# Substitutions in a nanobody designed against phospholipase D

The target is phospholipase D from Pseudomonadota, possibly a single domain of it: MLKAICTARHSVHLSAYSFTSPAIVQALIDAHRRSVDVAVVADRKSNLVEDRSGKGRIALDLLSGAGVGVRTIDVYPIHHDKFMVIDGESVETGSFNFTTSAARYNSENAVVMWHVPMVAQAYQQHWQSRFNQGRPWSGQASN

The starting nanobody, numbered sequentially along its chain: EVQLVESGGGLVQAGGSLRLSCVASGIDVEKNIVAWYRQPPGNERDWVATILQEVIRYADSVKGRFTVSRDNAKNTLYLQMNSLEPEDTATYYCWDFNNDIWGQGTLVTVSS

Folding the sequences together gives this model.
Amino acid sequence: MLKAICTARHSVHLSAYSFTSPAIVQALIDAHRRSVDVAVVADRKSNLVEDRSGKGRIALDLLSGAGVGVRTIDVYPIHHDKFMVIDGESVETGSFNFTTSAARYNSENAVVMWHVPMVAQAYQQHWQSRFNQGRPWSGQASN
Amino acid sequence: EVQLVESGGGLVQAGGSLRLSCVASGIDVEKNIVAWYRQPPGNERDWVATILQEVIRYADSVKGRFTVSRDNAKNTLYLQMNSLEPEDTATYYCWDFNNDIWGQGTLVTVSS
Repeated sequence: MLKAICTARHSVHLSAYSFTSPAIVQALIDAHRRSVDVAVVADRKSNLVEDRSGKGRIALDLLSGAGVGVRTIDVYPIHHDKFMVIDGESVETGSFNFTTSAARYNSENAVVMWHVPMVAQAYQQHWQSRFNQGRPWSGQASN
Repeated sequence: EVQLVESGGGLVQAGGSLRLSCVASGIDVEKNIVAWYRQPPGNERDWVATILQEVIRYADSVKGRFTVSRDNAKNTLYLQMNSLEPEDTATYYCWDFNNDIWGQGTLVTVSS
């Protein structure tokens, strides 16, 4: 996960269900500071309503505060995506939520498809569809 | 071992000010996501503010009255609380998001 973001030169488009990983937040902000086009769409309910820890809200709020494009989506019962498209040509996808528990404690798997533009284009179209249906998140933390 | 120690709490009259400190060890507060939370008596913890490097975010209820700052040389996070109101009465906690470690808290009581 982190390696894919660190290699990005042009874009990182991320689609998430649960999004609480501090390492991913920091990596996305660092990419944004390198002038990479960073944008995130995440499930609204799981991160802003059901997450009693507040980690999801904090993660999305920090991204927005750093100038990363952040949207939340609530038009599906669950937005259960777990992938990112890198530079329009590479994809990481798998069972992982972008959480510390997924990285450290759960039985999870992921695949990274490096430089596979046709697959990446399909994922990018899916990402764009979900991002377009999302609501911009500016860090207004009323639930 | 990561440890956070809050201090600076006490009793203050409404309209007054306090500055809380959170001294960290085992982490670098400059590099981690660190937050202030508060727990009013009989209630759950509420988010107050978060800092990551130069990005600082505040809850709407404290925006304009509270200011977060950091002294990297002392590995310390501060919360300057101005224009305090009785509803600001709570135990204030510092939290290291990266390691999910909480301090023990410092009590702030704002009297009318």

Every structure here, and every gain, loss or tie in binding, is computed rather than measured.

## Trial 1

As long as Gln53→Tyr and Val55→Ile are included, the binder is predicted to outbind the starting design. In CDR2, Gln53 hydrogen-bonds to target Arg33, whereas Tyr53 lies against Ile29, Asp30 and Arg33 and hydrogen-bonds to Asp30. Ile55 keeps valine's contacts with target Gly65 and Ala66 and trades Leu62 for Ile29. The larger side chains probably cover these helices better, though their contributions cannot be separated. Both carry forward.

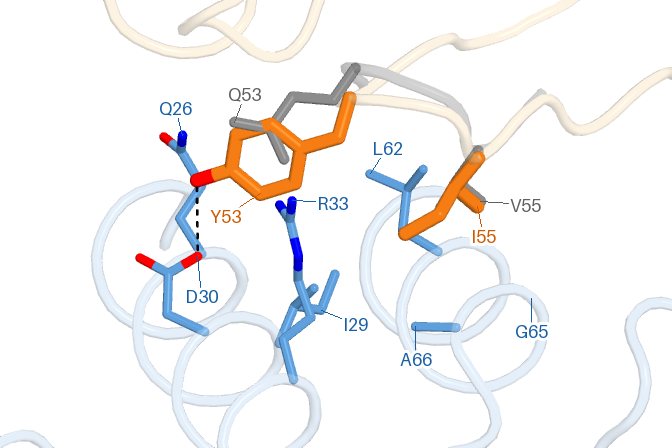
Gln53→Tyr and Val55→Ile near target Ile29, Asp30, Arg33, Gly65 and Ala66, with old side chains gray, new ones orange and target residues blue. Only one of the repeated predictions is pictured each time, with dashes for its possible hydrogen bonds; some don't hold up in repeat predictions, and the text doesn't count them.

## Trial 2

Ile55→Thr and Asn98→Arg in the binder are expected to lower affinity sharply. No reliable bound arrangement emerges, so the cause is uncertain. Threonine brings a hydroxyl to a position that contacts target Ile29, Gly65 and Ala66. In CDR3, a long, charged arginine replaces an asparagine that hydrogen-bonds to target Gln26. Neither is kept.

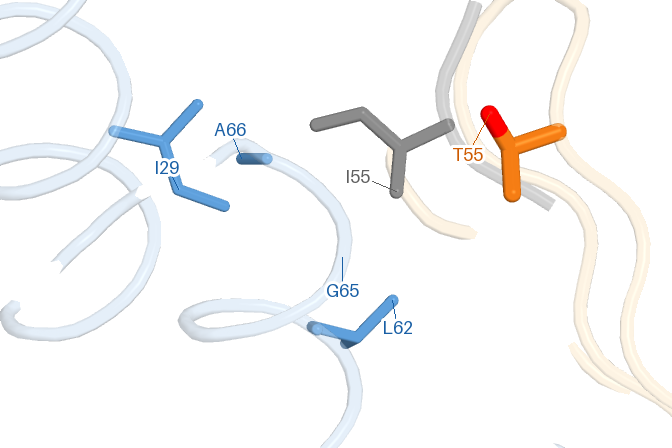
Ile55→Thr, with target Ile29, Leu62, Gly65 and Ala66.

## Trial 3

Swapping in Leu52→Gly leaves a much weaker predicted binder than the best design so far. This CDR2 leucine rests on target Gln26, while glycine only grazes Leu62. Binder Lys31 and Ile33 also lose Gln26, and gains elsewhere, including a salt bridge from binder Glu44 to target Arg52, do not compensate. Leucine probably supports the surrounding interface, and it stays.

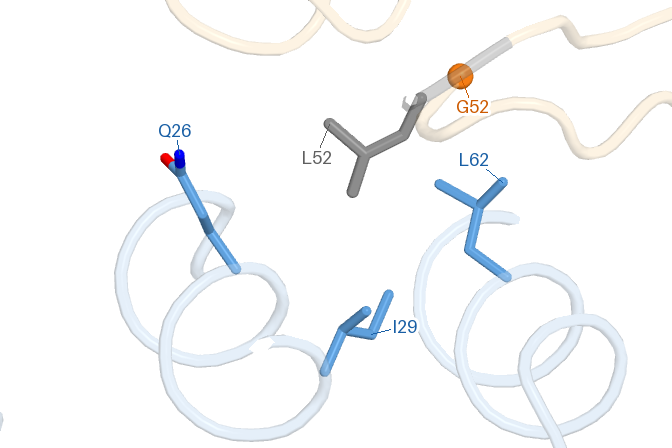
Leu52→Gly, with target Gln26, Ile29 and Leu62.

## Trial 4

With Leu52→Phe and Asn98→Thr included, the binder is predicted to fall far behind the best design so far. Phe52 keeps target Gln26 and reaches Ile29, but binder Tyr53 loses Ile29 and Asp30, suggesting that the new ring crowds it. Thr98 still touches target Pro22 but lacks asparagine's hydrogen bond to Gln26. Either could be costly, and both are dropped.

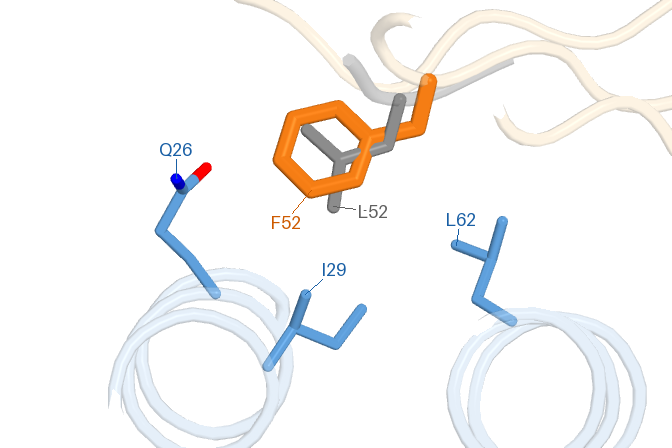
Leu52→Phe, with target Gln26, Ile29 and Leu62.

## Trial 5

Tyr53→Gly in the binder is expected to lower affinity. Tyrosine spans target Ile29, Asp30 and Arg33, whereas glycine makes no lasting contact. Binder Ile33 also loses target Val25 and Gln26, and Ile55 loses Ile29. Removing the side chain seems to loosen the hold on this whole helix, so Tyr53 stays.

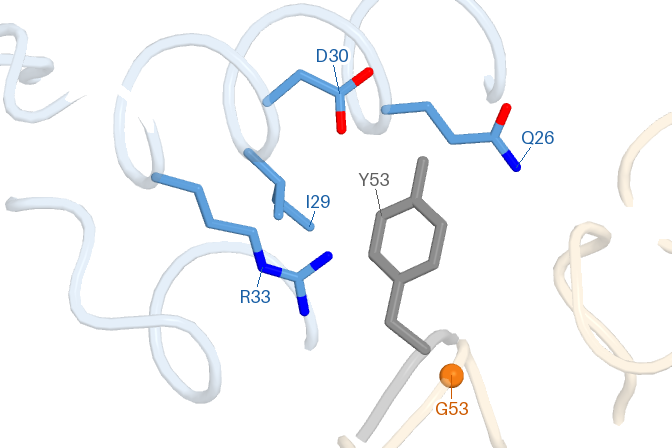
Tyr53→Gly, with target Gln26, Ile29, Asp30 and Arg33.

## Trial 6

Swapping in Ile33→Thr and Tyr53→Phe makes predicted binding much weaker, and no dependable complex is obtained. Ile33, in CDR1, sits against target Pro22, Val25, Gln26 and Leu62, a largely nonpolar patch that may suit threonine poorly. Phenylalanine lacks the hydroxyl with which Tyr53 can bond to target Asp30. The loss cannot be assigned to either, and neither is kept.

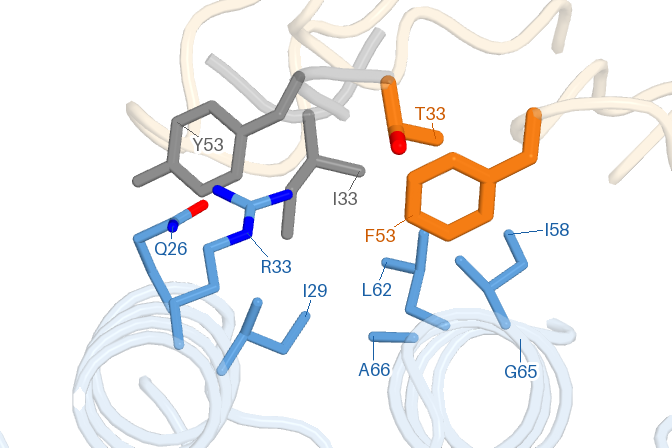
Ile33→Thr and Tyr53→Phe, with target Gln26, Ile29, Arg33, Ile58 and Leu62.

## Trial 7

As long as Asn98→Lys is included, the binder is predicted to underperform the best design so far. Lysine keeps the contact with target Pro22 but loses the hydrogen bond to Gln26, and binder Tyr53 no longer packs against target Asp30. A short amide appears better placed to pair with Gln26 than a long, flexible amine. Asn98 stays.

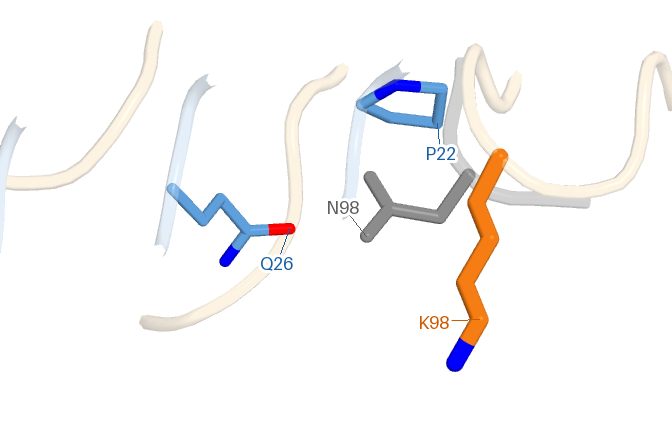
Asn98→Lys, with target Pro22 and Gln26.

## Trial 8

Glu54→Asp and Phe97→Met in the binder are expected to raise affinity. In CDR2, Glu54 only brushes target Arg33, while the shorter Asp54 forms a salt bridge with it. In CDR3, Met97 meets the same target residues as phenylalanine (Pro22, Lys55 and Ile58), perhaps fitting them more flexibly. Binder Tyr53 also gains a hydrogen bond to target Gln26. The credit belongs to the pair, and both carry forward.

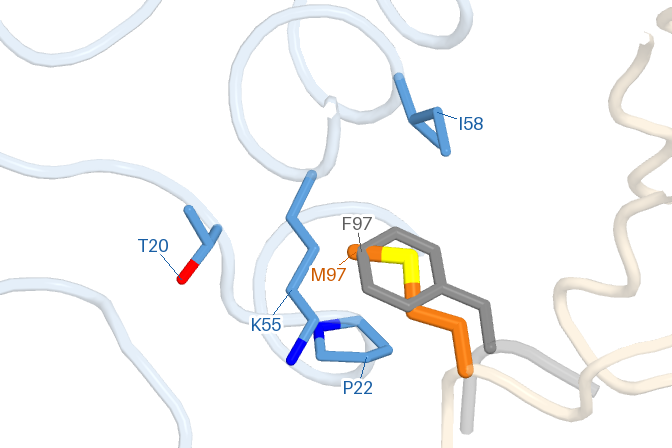
Phe97→Met, with target Thr20, Pro22, Lys55 and Ile58.

## Trial 9

Swapping in Trp95→Tyr gives a stronger predicted binder. This CDR3 tryptophan simply leans on target Lys55; tyrosine keeps that contact and adds a hydrogen bond, plausibly because its hydroxyl can reach the lysine's amine. In the binder's framework, Trp47 now packs against target Arg57 and Asp60 forms a salt bridge with it. Tyr95 joins the best design so far.

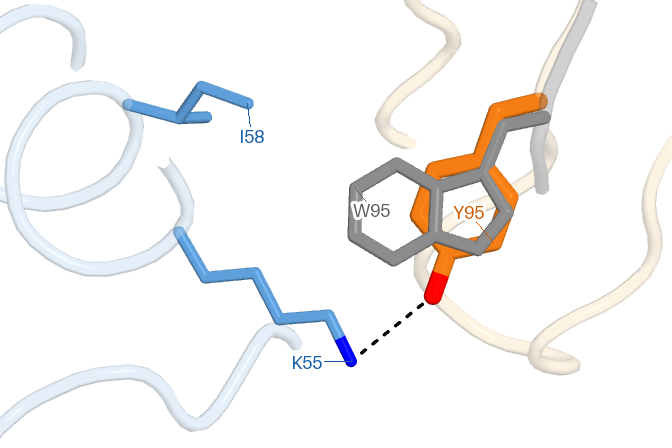
Trp95→Tyr, with target Lys55 and Ile58.

## Trial 10

With Thr50→Ile and Arg57→His included, the binder is predicted to trail the best design so far by a wide margin. In CDR2, Thr50 fits against target Ile58 and Leu62, and binder Arg57 lies on target Asp61. The variant has no trustworthy docked structure, so crowding by isoleucine or a poor fit of histidine remains a guess. Both are dropped.

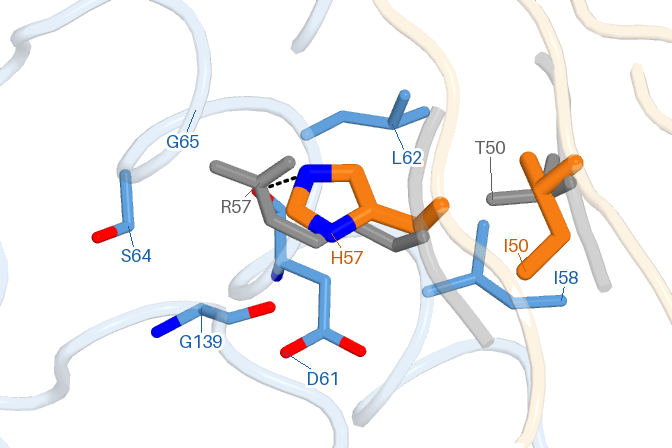
Thr50→Ile and Arg57→His, with target Ile58, Asp61, Leu62 and Gly65.

## Trial 11

Leu52→Thr in the binder is expected to reduce affinity. Threonine keeps target Leu62 and replaces leucine's packing against Gln26 with a hydrogen bond, while binder Tyr53 loses its own bond to Gln26. The new polar contact apparently does not repay the lost nonpolar bulk, so Leu52 stays.

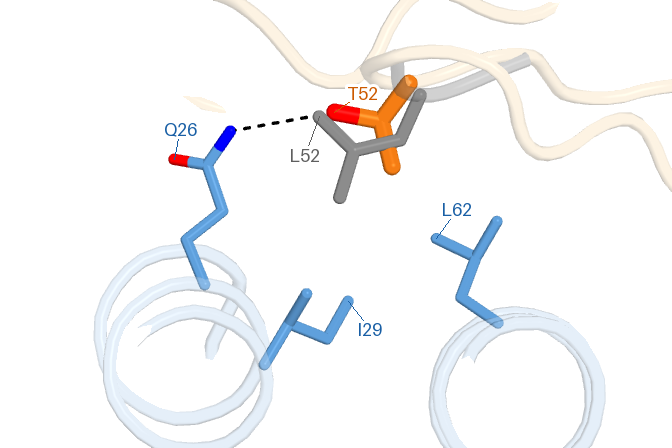
Leu52→Thr, with target Gln26, Ile29 and Leu62.

## Trial 12

Swapping in Ile55→Val and Asn98→His leaves a far weaker predicted binder. Valine touches target Leu62, Gly65 and Ala66, just as isoleucine now does. Histidine gives up target Pro22 and the Gln26 hydrogen bond, meeting Ala23 instead, and binder Tyr37 loses target Ser53 and Ile58. The more visible disruption is at position 98, but valine may contribute. Neither is kept.

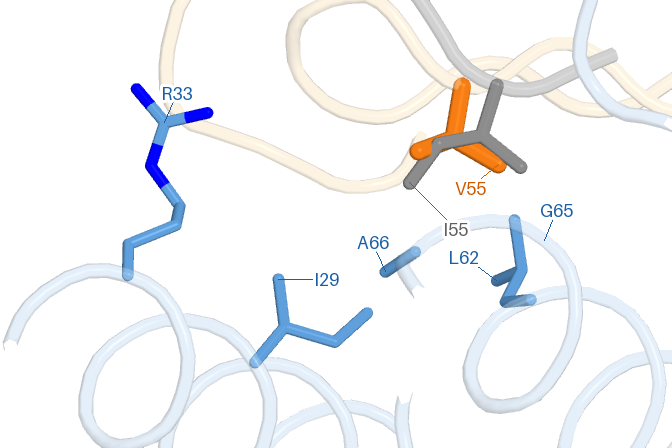
Ile55→Val, with target Ile29, Leu62, Gly65 and Ala66.

## Trial 13

As long as Arg57→Ser is included, the binder is predicted to track the best design so far closely. Serine touches target Asp61, as arginine does. Binder Lys63 gains target Gln140, while Tyr37 loses Ile58 and Tyr53 loses its bond to Gln26. Arginine's length and charge seem dispensable here, but with no clear gain the substitution is not adopted.

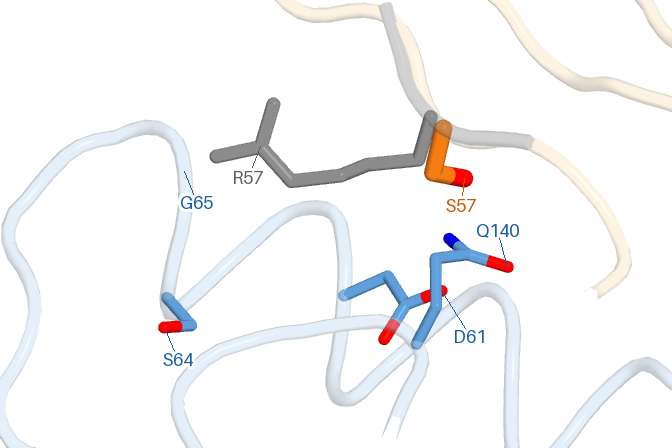
Arg57→Ser, with target Asp61, Ser64, Gly65 and Gln140.

## Trial 14

Leu52→Gln and Arg57→Asn in the binder are expected to cut affinity substantially. Asn57 retains target Asp61, but Gln52 only skims Val25, Gln26, Ile29 and Leu62, without leucine's firm packing. Binder Ile33 and Tyr53 lose contacts on the helix bearing target Gln26. Earlier single substitutions make position 52 the likelier cause, though it is not isolated here. Both are dropped.

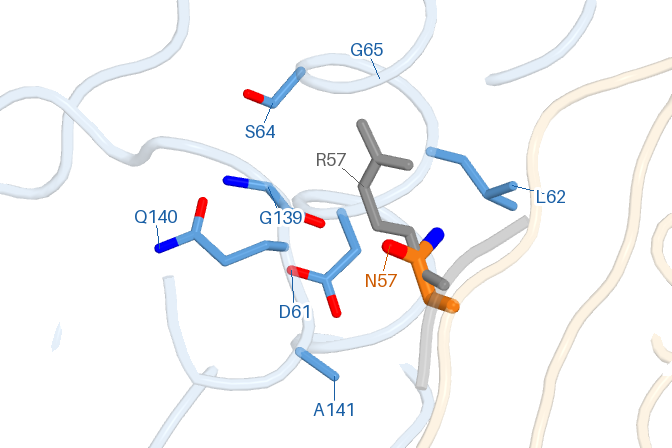
Arg57→Asn, with target Asp61, Leu62, Ser64 and Gly65.

## Trial 15

Swapping in Tyr53→Thr and Tyr58→Phe leaves an about equally good predicted binder. Thr53 just reaches target Arg33, giving up tyrosine's hydrogen bonds to Gln26 and Asp30 and its packing on Ile29. Also in CDR2, Tyr58 grazes target Arg57, whereas Phe58 rests on Ser142. The contacts do not readily explain the tie: Phe58 may compensate, or threonine may suffice where glycine does not. Neither is adopted.

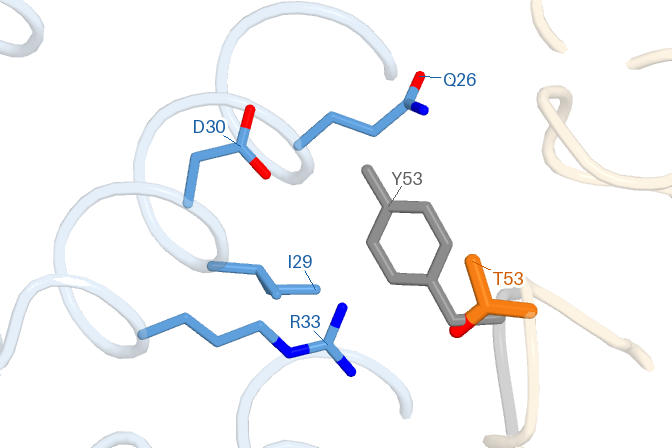
Tyr53→Thr, with target Gln26, Ile29, Asp30 and Arg33.

## Trial 16

With Ile55→Val and Tyr95→Trp included, the binder is predicted to underperform the best design so far. Val55 keeps isoleucine's target partners. Trp95 touches target Lys55 and Ile58 but lacks the hydrogen bond to Lys55, and binder Trp47 and Asp60 lose target Arg57. This undoes the contacts gained in trial 9, which may account for the decline. Both are dropped.

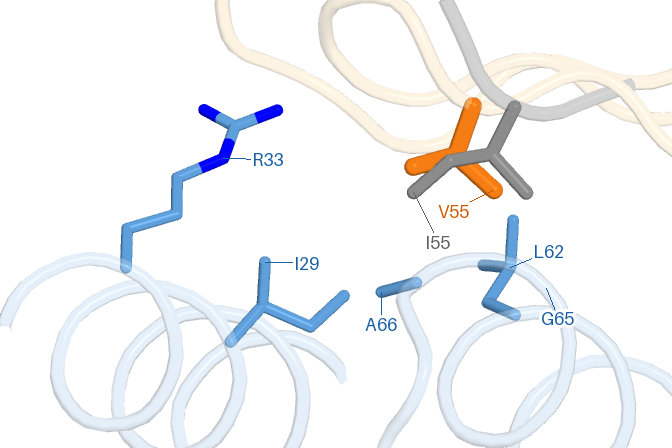
Ile55→Val, with target Ile29, Leu62, Gly65 and Ala66.

## Trial 17

Ile55→Val and Arg57→Glu in the binder are expected to lower affinity greatly. Valine again keeps target Leu62, Gly65 and Ala66. Glu57 touches target Asp61 and Leu62, but puts a negative charge beside that of Asp61, and binder Tyr37 loses target Ser53 and Ile58. Since neutral serine is tolerated, repulsion is a plausible cause, although valine's share is unknown. Neither is kept.

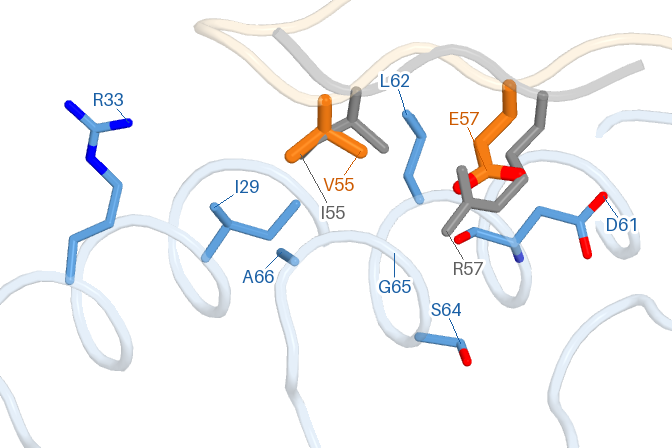
Ile55→Val and Arg57→Glu, with target Asp61, Leu62, Gly65 and Ala66.

## The final design

The best design overall comes from trial 9 and carries Gln53→Tyr, Glu54→Asp, Val55→Ile, Trp95→Tyr and Phe97→Met. It is predicted to bind far better than the starting design, with a confidently modelled interface.

Its sequence is: EVQLVESGGGLVQAGGSLRLSCVASGIDVEKNIVAWYRQPPGNERDWVATILYDIIRYADSVKGRFTVSRDNAKNTLYLQMNSLEPEDTATYYCYDMNNDIWGQGTLVTVSS

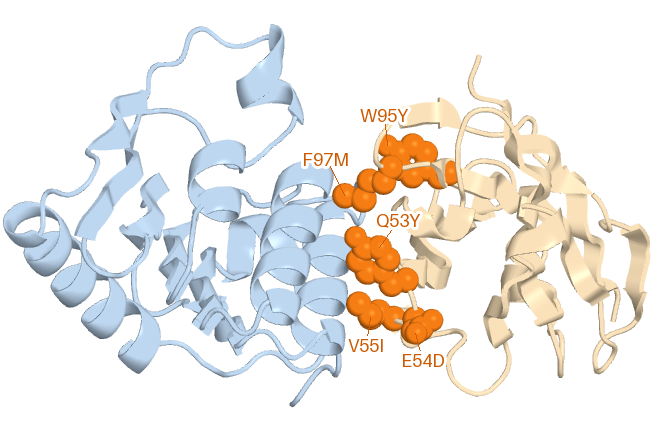
The whole final complex, with the target pale blue, the binder pale orange and side chains that differ from the start as orange spheres.

## What the predictions favor

The predictions favor nonpolar coverage of the target helices bearing Pro22 to Arg33 and Lys55 to Ala66. Binder Ile33, Thr50, Leu52, Ile55 and Met97 provide it, chiefly over target Pro22, Val25, Ile58, Leu62 and Ala66. The evidence is clearest at position 52, which prefers a medium-sized hydrophobic side chain: glycine and threonine each weaken predicted binding, and phenylalanine and glutamine appear only in much poorer pairs.

Well-placed polar groups complete the interface. Binder position 95 favors tyrosine, bonded to target Lys55, and position 98 favors asparagine, bonded to target Gln26. Position 53 benefits from a side chain; tyrosine reaches target Gln26 and Asp30, though threonine ties when paired with Phe58. Binder Asp54 arrives in a favorable pair, but its salt bridge to target Arg33 is not a steady feature of the final model. Framework residues contribute too, with Tyr37 on target Ser53 and Ile58, and Trp47 and Asp60 on target Arg57.

Binder position 57 accepts arginine or serine. The predictions argue against glycine at binder positions 52 and 53 and lysine at 98. On evidence from pairs alone, they also discourage threonine at 33 or 55, isoleucine at 50, and an acidic residue at 57 facing target Asp61.